Client: A phenylalanine in a loop is the only aromatic residue at this site on the glutaredoxin-like protein NrdH from Bacillaceae. I have a nanobody aimed there.

The target is: MSKKIIVYTTNDCIECTMVKQVLTEEGIPFEVRDISVNHEYQKEVEKYGYLGVPVTIAGDKAVKGFTNELKEIIEMAKQEKLF

The starting binder is: QVQLVETGGGLVQPGGSLRLSCTASGFTFSNYTMNWVRQAPGKGLEWLSRILEGIDLTKYADSVKGRFTISRDNAKNTLYLQMNSLQPDDTAVYFCARSRISMRTVRYYIDSWGQGTQVTVSS

The two are predicted to dock like this:
Amino acid sequence: MSKKIIVYTTNDCIECTMVKQVLTEEGIPFEVRDISVNHEYQKEVEKYGYLGVPVTIAGDKAVKGFTNELKEIIEMAKQEKLF
Amino acid sequence: QVQLVETGGGLVQPGGSLRLSCTASGFTFSNYTMNWVRQAPGKGLEWLSRILEGIDLTKYADSVKGRFTISRDNAKNTLYLQMNSLQPDDTAVYFCARSRISMRTVRYYIDSWGQGTQVTVSS
């Protein structure tokens, strides 16, 4: 079973752009959920315990920001061949 | 003013190793993705490697993968390139380069360059 990676973003968010770029560069498929165009996506982010974006979801794992915690998701995804 | 200064170039025999350094000033080094690029005599620029800002994640051109290692020390504002198993076709001027992401294209572009350091691989 392939895990779907979800990235919650907003407009004018350079950190969100960096998350999308690195996932694309590593060949990792992901779904973008833009909180600026769909209010329900902001509610989803809040259910994970965050007030802002970017938030990256891989299964049970949720990461806020462009940090080494995101690197862990990237390495796991490459080993599991999520696409 | 943004300044990138490369050191550590020189003459080395085939099979040898060199470590290049790039000291950065005039900007917050830890906020930028850093790159190494080289230009062999009479050739165009060849991108070699980058190390991301914020995440300790690296990428390499196929021509150097397994032989070169990029690293950074944010406390010293210094970027490194460890070059092993050097061959004559690695002879080039090696440039340190700073890049930033374009939100329009979702791609990094280089916005600042060092002056380069010469690496010559010859017996």

Consultant: Every structure and outcome here is computed, with nothing measured. Each round mutates the best design so far, the template. Numbering runs sequentially along each chain, without an antibody scheme.

Client: Round 1 makes E53P and G54Y in the binder's CDR2 loop and V106E in CDR3. Glu53 rests on target Met18, Gly54 grazes the target's Phe66 loop, and Val106 meets target Thr17, Lys20 and Gln21. Which way would binding move?

Consultant: Upward, by prediction, and this becomes the template. Pro53 keeps Met18, Tyr54 covers Met18 and Phe66, and Glu106 forms a salt bridge with Lys20, though some contacts with target Leu70 and Lys71 go. The added ring and charge pair plausibly help, but neither is isolated.

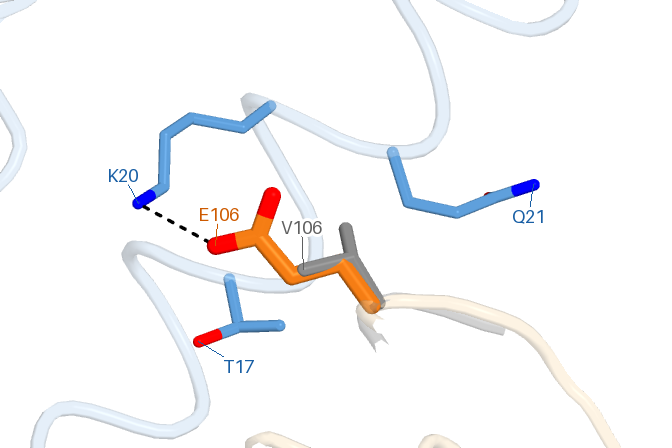
V106E beside target Thr17, Lys20 and Gln21, with the old side chain gray, the new one orange and target residues blue. Here and below, any dashes link polar atoms that lie close in one sampled model; the description keeps to bonds found in a majority of the models.

Client: Round 2 is R50H, S102F and Y108L. Arg50 pairs with target Glu25, Ser102 brushes target Thr17, and Tyr108 lies against target Gln21. Does that strengthen, weaken or preserve binding?

Consultant: Weakens it greatly, by this estimate, and no reliable pose emerges. Histidine, shorter and mostly neutral, probably cannot keep the salt bridge.

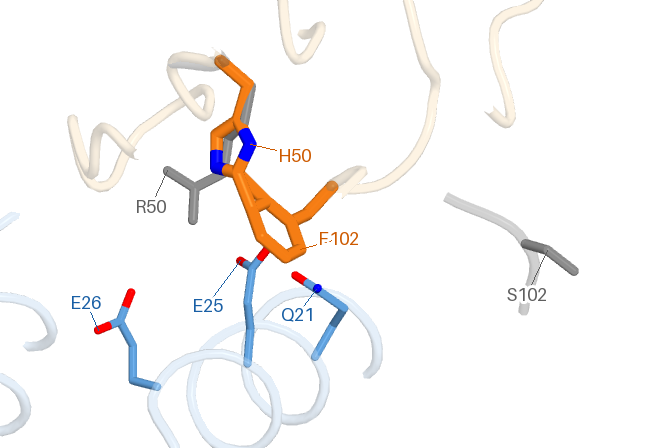
S102F and R50H laid onto the template's pose, near target Gln21, Glu25 and Glu26.

Client: Round 3 has R50Y and I101V. Arg50 has that bridge, and Ile101 sits on Thr17, Met18 and Q21's stretch of target helix. Do they improve or spoil binding?

Consultant: They are predicted to spoil it badly, with no trustworthy placement. Lost charge or a trimmed hydrophobic contact could each be responsible.

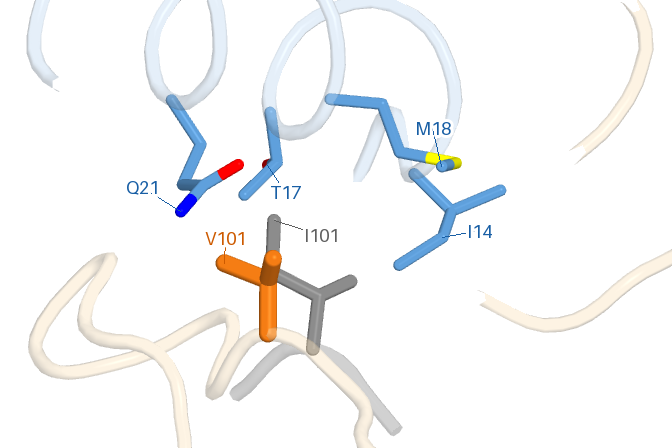
I101V among target Ile14, Thr17, Met18 and Gln21.

Client: Round 4 brings I55W and K59N. Ile55 lies along target Phe66, Thr67 and Asn68, and Lys59 pairs with target Glu25. Would the binder hold more firmly?

Consultant: No, far less firmly in the model, and its position is uncertain. Tryptophan may crowd the loop, while asparagine gives up a positive charge.

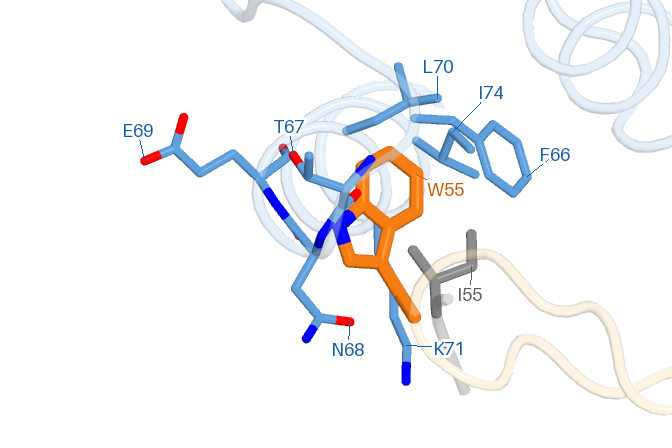
I55W overlaid on the template's pose, by target Phe66, Thr67, Asn68 and Lys71.

Client: Round 5 is S99A and M103L in CDR3. Ser99 has no steady contact, while Met103 touches target Asp12, Cys13 and Ile14. Is binding compromised?

Consultant: No, it's a predicted improvement, and both carry forward. Leu103 keeps Asp12 and Ile14. Elsewhere, binder Ile55 trades target Asn68 for Leu70 and Lys71, and binder Asp56 bridges to Lys71. The less flexible leucine may suit Ile14, though Ala99 could act indirectly.

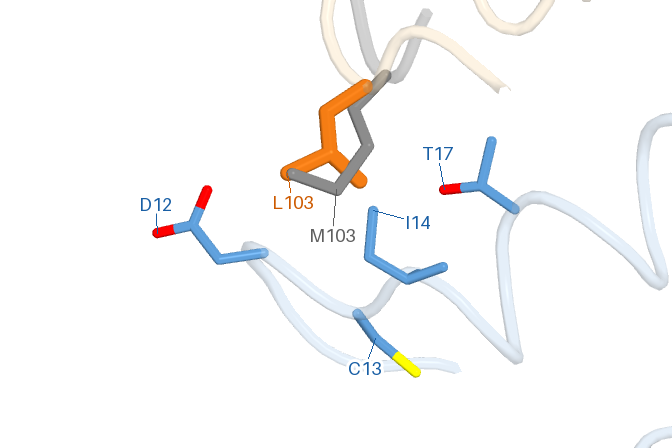
M103L beside target Asp12, Cys13, Ile14 and Thr17.

Client: Suppose the template acquires L52I, P53D and L103M in round 6. Leu52 touches target Val22, Pro53 target Met18 and Phe66, and Leu103 target Asp12 and Ile14. Where does binding go?

Consultant: Steeply downward, the prediction says, without a dependable pose. Aspartate may be unwelcome against that greasy pair, but its share is unknown.

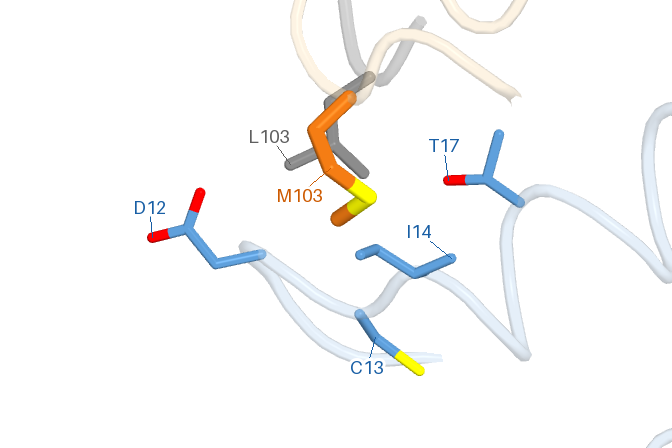
L103M near target Asp12, Cys13 and Ile14.

Client: Round 7 combines R50Y and L52Q. Arg50 now bridges target Glu25 and Glu26, and Leu52 leans on target Val22. What's your estimate?

Consultant: Much weaker predicted binding, with no settled complex. Plausibly the glutamates miss their cation and Val22 its nonpolar neighbor.

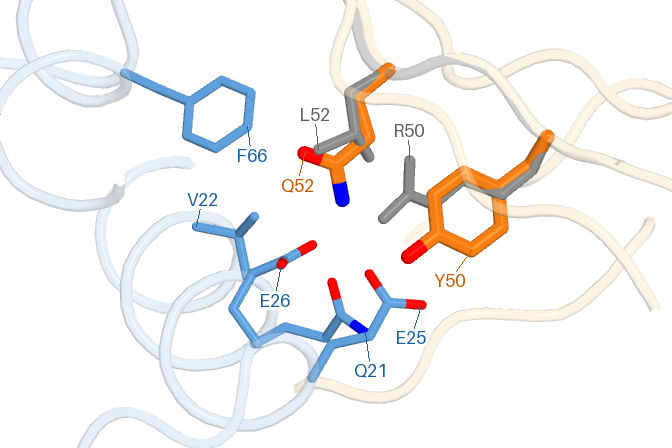
L52Q and R50Y laid onto the template's pose, near target Val22, Glu25, Glu26 and Phe66.

Client: Round 8 restores starting residues with P53E, A99S and E106V. Pro53 meets target Met18 and Phe66, Ala99 nothing steadily, and Glu106 target Thr17 and Lys20. Does that help or harm?

Consultant: It is expected to harm binding severely, and the pose is unresolved. Binder Tyr54 and Leu103 remain, so they apparently cannot sustain the gains alone.

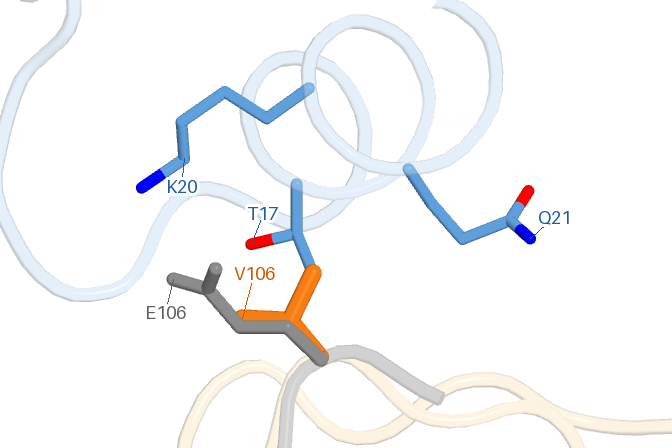
E106V superimposed on the template's pose, by target Thr17, Lys20 and Gln21.

Client: Round 9 is P53I, D56F and Y108G. Pro53 sits as before, Asp56 has backbone hydrogen bonds with target Asn68 and Lys71 plus its salt bridge, and Tyr108 covers target Gln21. Would the grip be firmer?

Consultant: No, the modelled grip is far looser, with no credible pose. Losing a charge pair, a ring contact and proline's rigidity could all contribute.

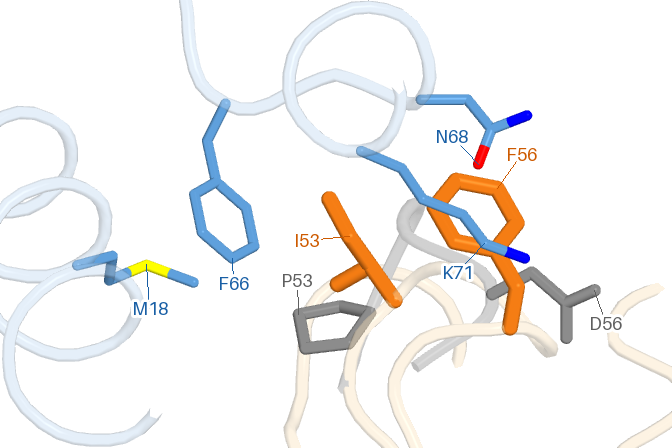
D56F and P53I laid onto the template's pose, near target Met18, Phe66, Asn68 and Lys71.

Client: Round 10 makes N31D, E106D and Y108F. Asn31 in CDR1 has no steady partner, Glu106 meets target Thr17 and Lys20, and Tyr108 target Gln21. Does this compromise binding?

Consultant: Yes, by prediction, so the template stays. Asp106 keeps both partners and Phe108 adds target Met18 and Glu25, but binder Ile55 and Lys59 lose packing against target Lys71 and Glu25, respectively. The contacts don't clearly explain the drop.

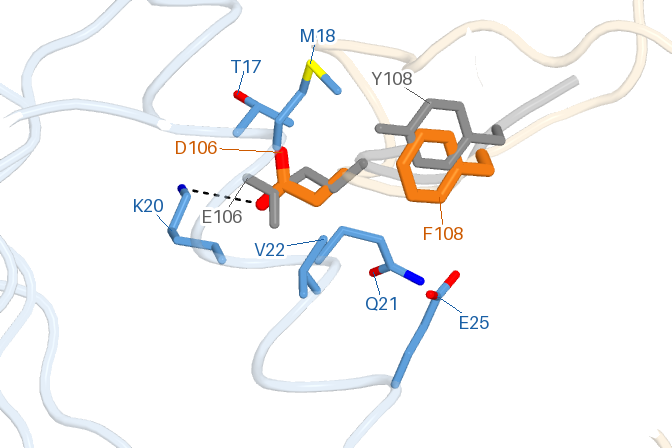
Y108F and E106D with target Thr17, Met18, Lys20, Gln21 and Glu25.

Client: Round 11 brings T33A, L52I and R104E, one per CDR. Leu52 touches target Val22; Thr33 and Arg104 have no lasting contact. Which direction would binding take?

Consultant: Upward, as computed, giving a new template. Ile52 now meets target Phe66. Binder Tyr54 regains target Met18, binder Leu57 reaches target Glu26, and binder Ile55 leaves target Leu70 but gains a backbone hydrogen bond with Lys71. Binder Asp56 loses its bond and bridge to that lysine. CDR2 may be seated better, though the noncontacting mutations could matter too.

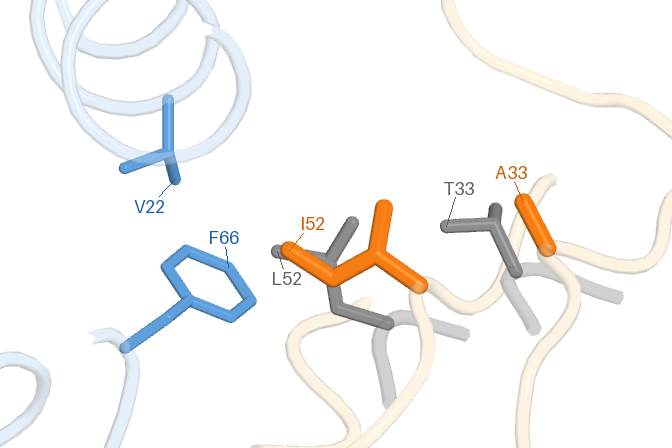
L52I and T33A, with target Val22 and Phe66.

Client: Round 12 is Y54G, L103A and E106A. Tyr54 covers target Met18 and Phe66, Leu103 target Asp12 and Ile14, and Glu106 target Thr17 and Lys20. Stronger, weaker or unchanged?

Consultant: Far weaker, by this estimate, with no clear docking. All three side chains shrink, presumably surrendering packing and the salt bridge.

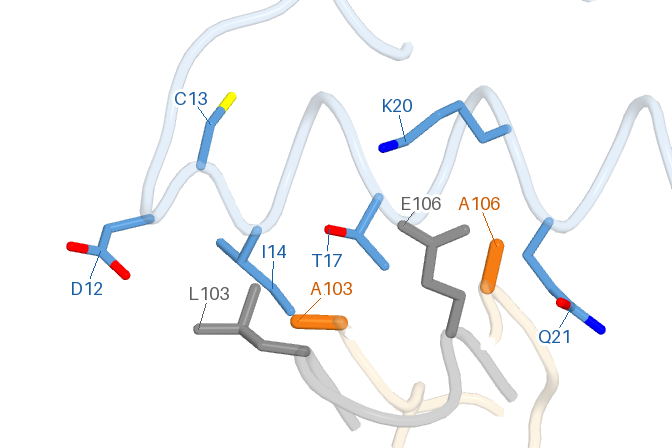
L103A and E106A near target Asp12, Ile14, Thr17 and Lys20.

Client: Round 13 has S102D, L103M and E106P. Ser102 skims target Thr17, and Leu103 and Glu106 have those same partners. Is binding improved or spoiled?

Consultant: Badly spoiled, in the prediction. Asp102 still skims Thr17, Met103 adds target Cys13 and Thr17, and Pro106 touches target Thr17 and Gln21. The extra contacts may not repay the lost Lys20 bridge.

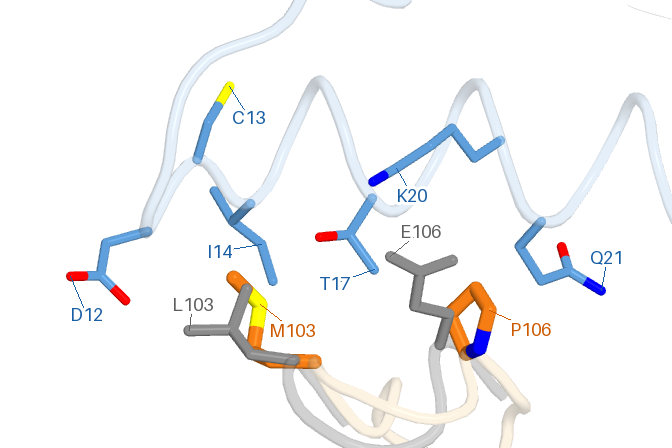
L103M and E106P by target Cys13, Ile14, Thr17, Lys20 and Gln21.

Client: Round 14 makes N31D, D56G and Y108F. Asn31 lacks a steady contact, Asp56 now only grazes target Lys71, and Tyr108 rests on target Gln21. Would it hold more tightly?

Consultant: No, much less tightly, as modelled. Phe108 keeps Gln21, Asp31 and Gly56 have no stable partners, and binder Lys59 slips off target Glu25. Contacts explain little, but N31D and Y108F also appear in round 10, making that pair suspect.

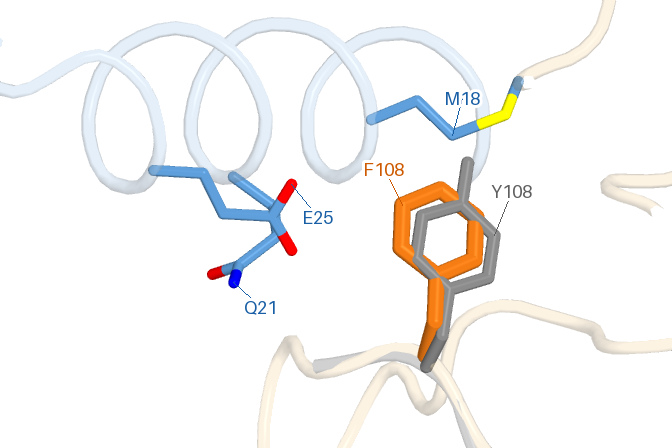
Y108F beside target Met18, Gln21 and Glu25.

Client: Round 15 puts L103Q at the contact with target Asp12 and Ile14, and E106Y at the one with target Thr17 and Lys20. Does binding suffer?

Consultant: Yes, the predicted loss is large. Gln103 keeps its neighbors and adds Thr17, while Tyr106 lies against target Lys20 and Gln21 without a salt bridge. Touching the lysine seems a poor substitute for pairing with its charge, and polar glutamine may suit Ile14 less.

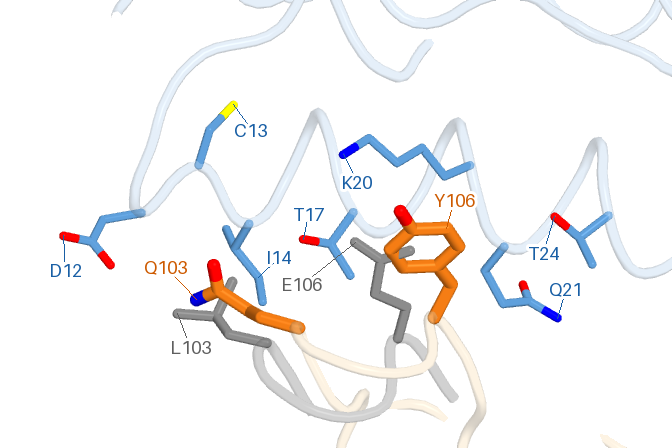
L103Q and E106Y with target Asp12, Ile14, Thr17, Lys20 and Gln21.

Client: Round 16 is S102I and Y108I, where Ser102 brushes target Thr17 and Tyr108 meets target Gln21. Where would binding head?

Consultant: Sharply down, by prediction, with no convincing pose. Branched isoleucines might distort CDR3 or fail to replace the flat ring.

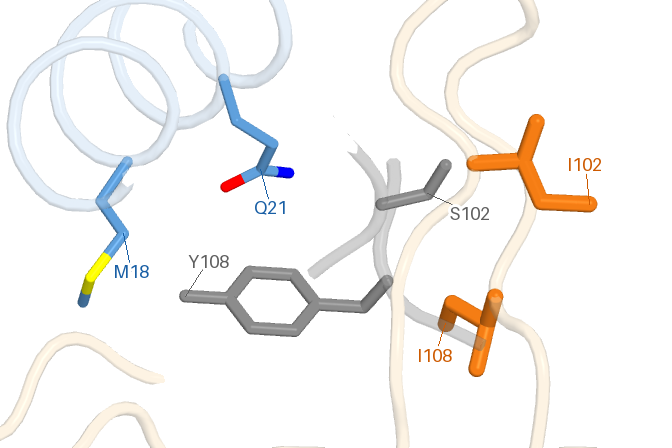
Y108I and S102I overlaid on the template's pose, near target Met18 and Gln21.

Client: Round 17 makes I55N, D56Y and L57K. Ile55 contacts target Phe66, Thr67 and Lys71, Asp56 grazes that lysine, and Leu57 touches target Glu26. Your best estimate?

Consultant: Binding is expected to weaken greatly, and the binder cannot be placed reliably. Any attraction between Lys57 and Glu26 may be outweighed by losing Ile55's nonpolar packing.

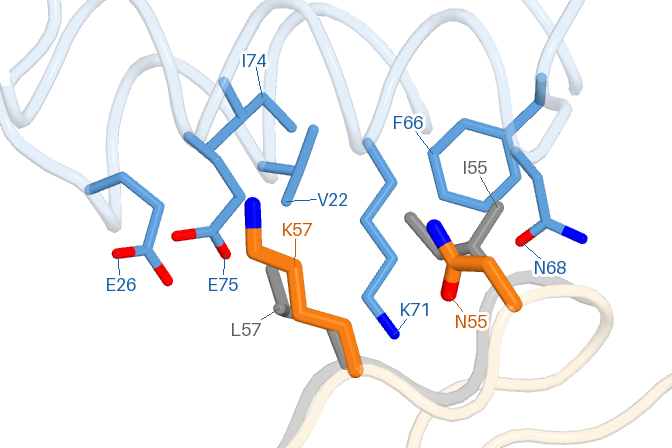
I55N and L57K laid onto the template's pose, by target Glu26, Phe66 and Lys71.

Client: Round 18 combines R50I, I55L and E106L. Arg50 bridges target Glu25, Ile55 lines target Phe66, Thr67 and Lys71, and Glu106 bridges target Lys20. Better or worse?

Consultant: Far worse, as computed, with no firm pose. Both bridges become impossible, a likely cause, so this says little about Leu55 itself.

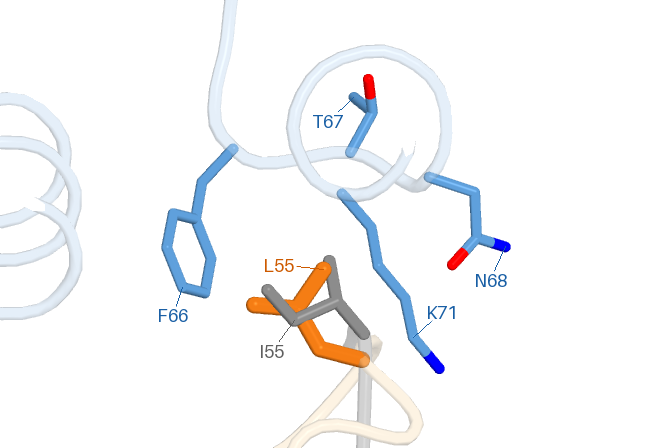
I55L superimposed on the template's pose, with target Phe66, Thr67, Asn68 and Lys71.

Client: Round 19 is Y54N and K59Y. Tyr54 covers target Met18 and Phe66, while Lys59 touches target Glu25 and bridges Glu26. Would the hold be firmer?

Consultant: No, the predicted hold is much weaker. Asn54 keeps Phe66 but loses Met18, and Tyr59 touches both glutamates, with a hydrogen bond replacing the bridge. Either loss could matter.

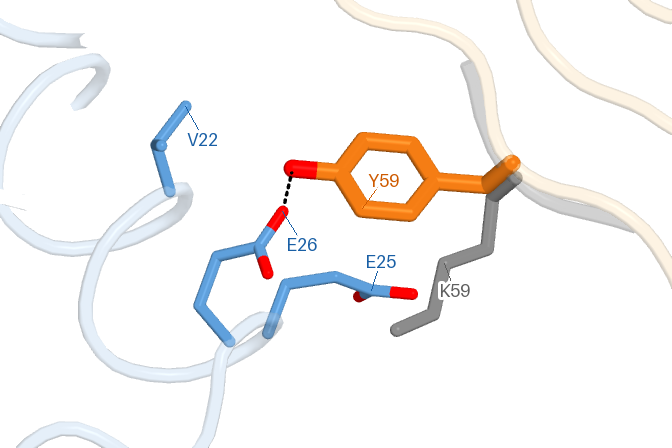
K59Y beside target Val22, Glu25 and Glu26.

Client: Which design comes out best overall?

Consultant: The round 11 template, predicted to bind far better than the start. It carries T33A, L52I, E53P, G54Y, S99A, M103L, R104E and V106E.

Its sequence is: QVQLVETGGGLVQPGGSLRLSCTASGFTFSNYAMNWVRQAPGKGLEWLSRIIPYIDLTKYADSVKGRFTISRDNAKNTLYLQMNSLQPDDTAVYFCARARISLETERYYIDSWGQGTQVTVSS

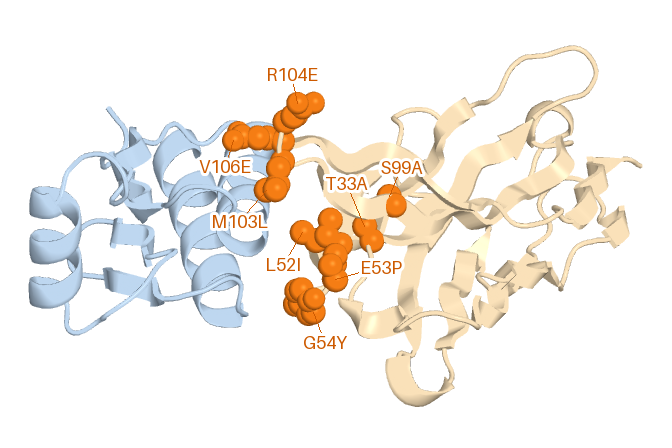
The whole final complex, target pale blue and binder pale orange, with side chains that differ from the start as orange spheres.

Client: What does this target want from a binder?

Consultant: The predictions favor a hydrophobic center flanked by matched charges. In CDR2, Ile52, Pro53, Tyr54 and Ile55 supply nonpolar and aromatic cover for target Met18 and Phe66. In CDR3, aliphatic Ile101 and Leu103 follow the target from Asp12 to Gln21, with Tyr108's ring against Gln21. Positive Arg50 and Lys59 face target Glu25 and Glu26, and acidic Glu106 faces target Lys20.

They disfavor removing those charges, shrinking the packing residues or making them polar, and replacing Tyr108. Extra contacts alone are no guarantee of a gain. Since the mutations always come in groups, each single-position preference remains an inference.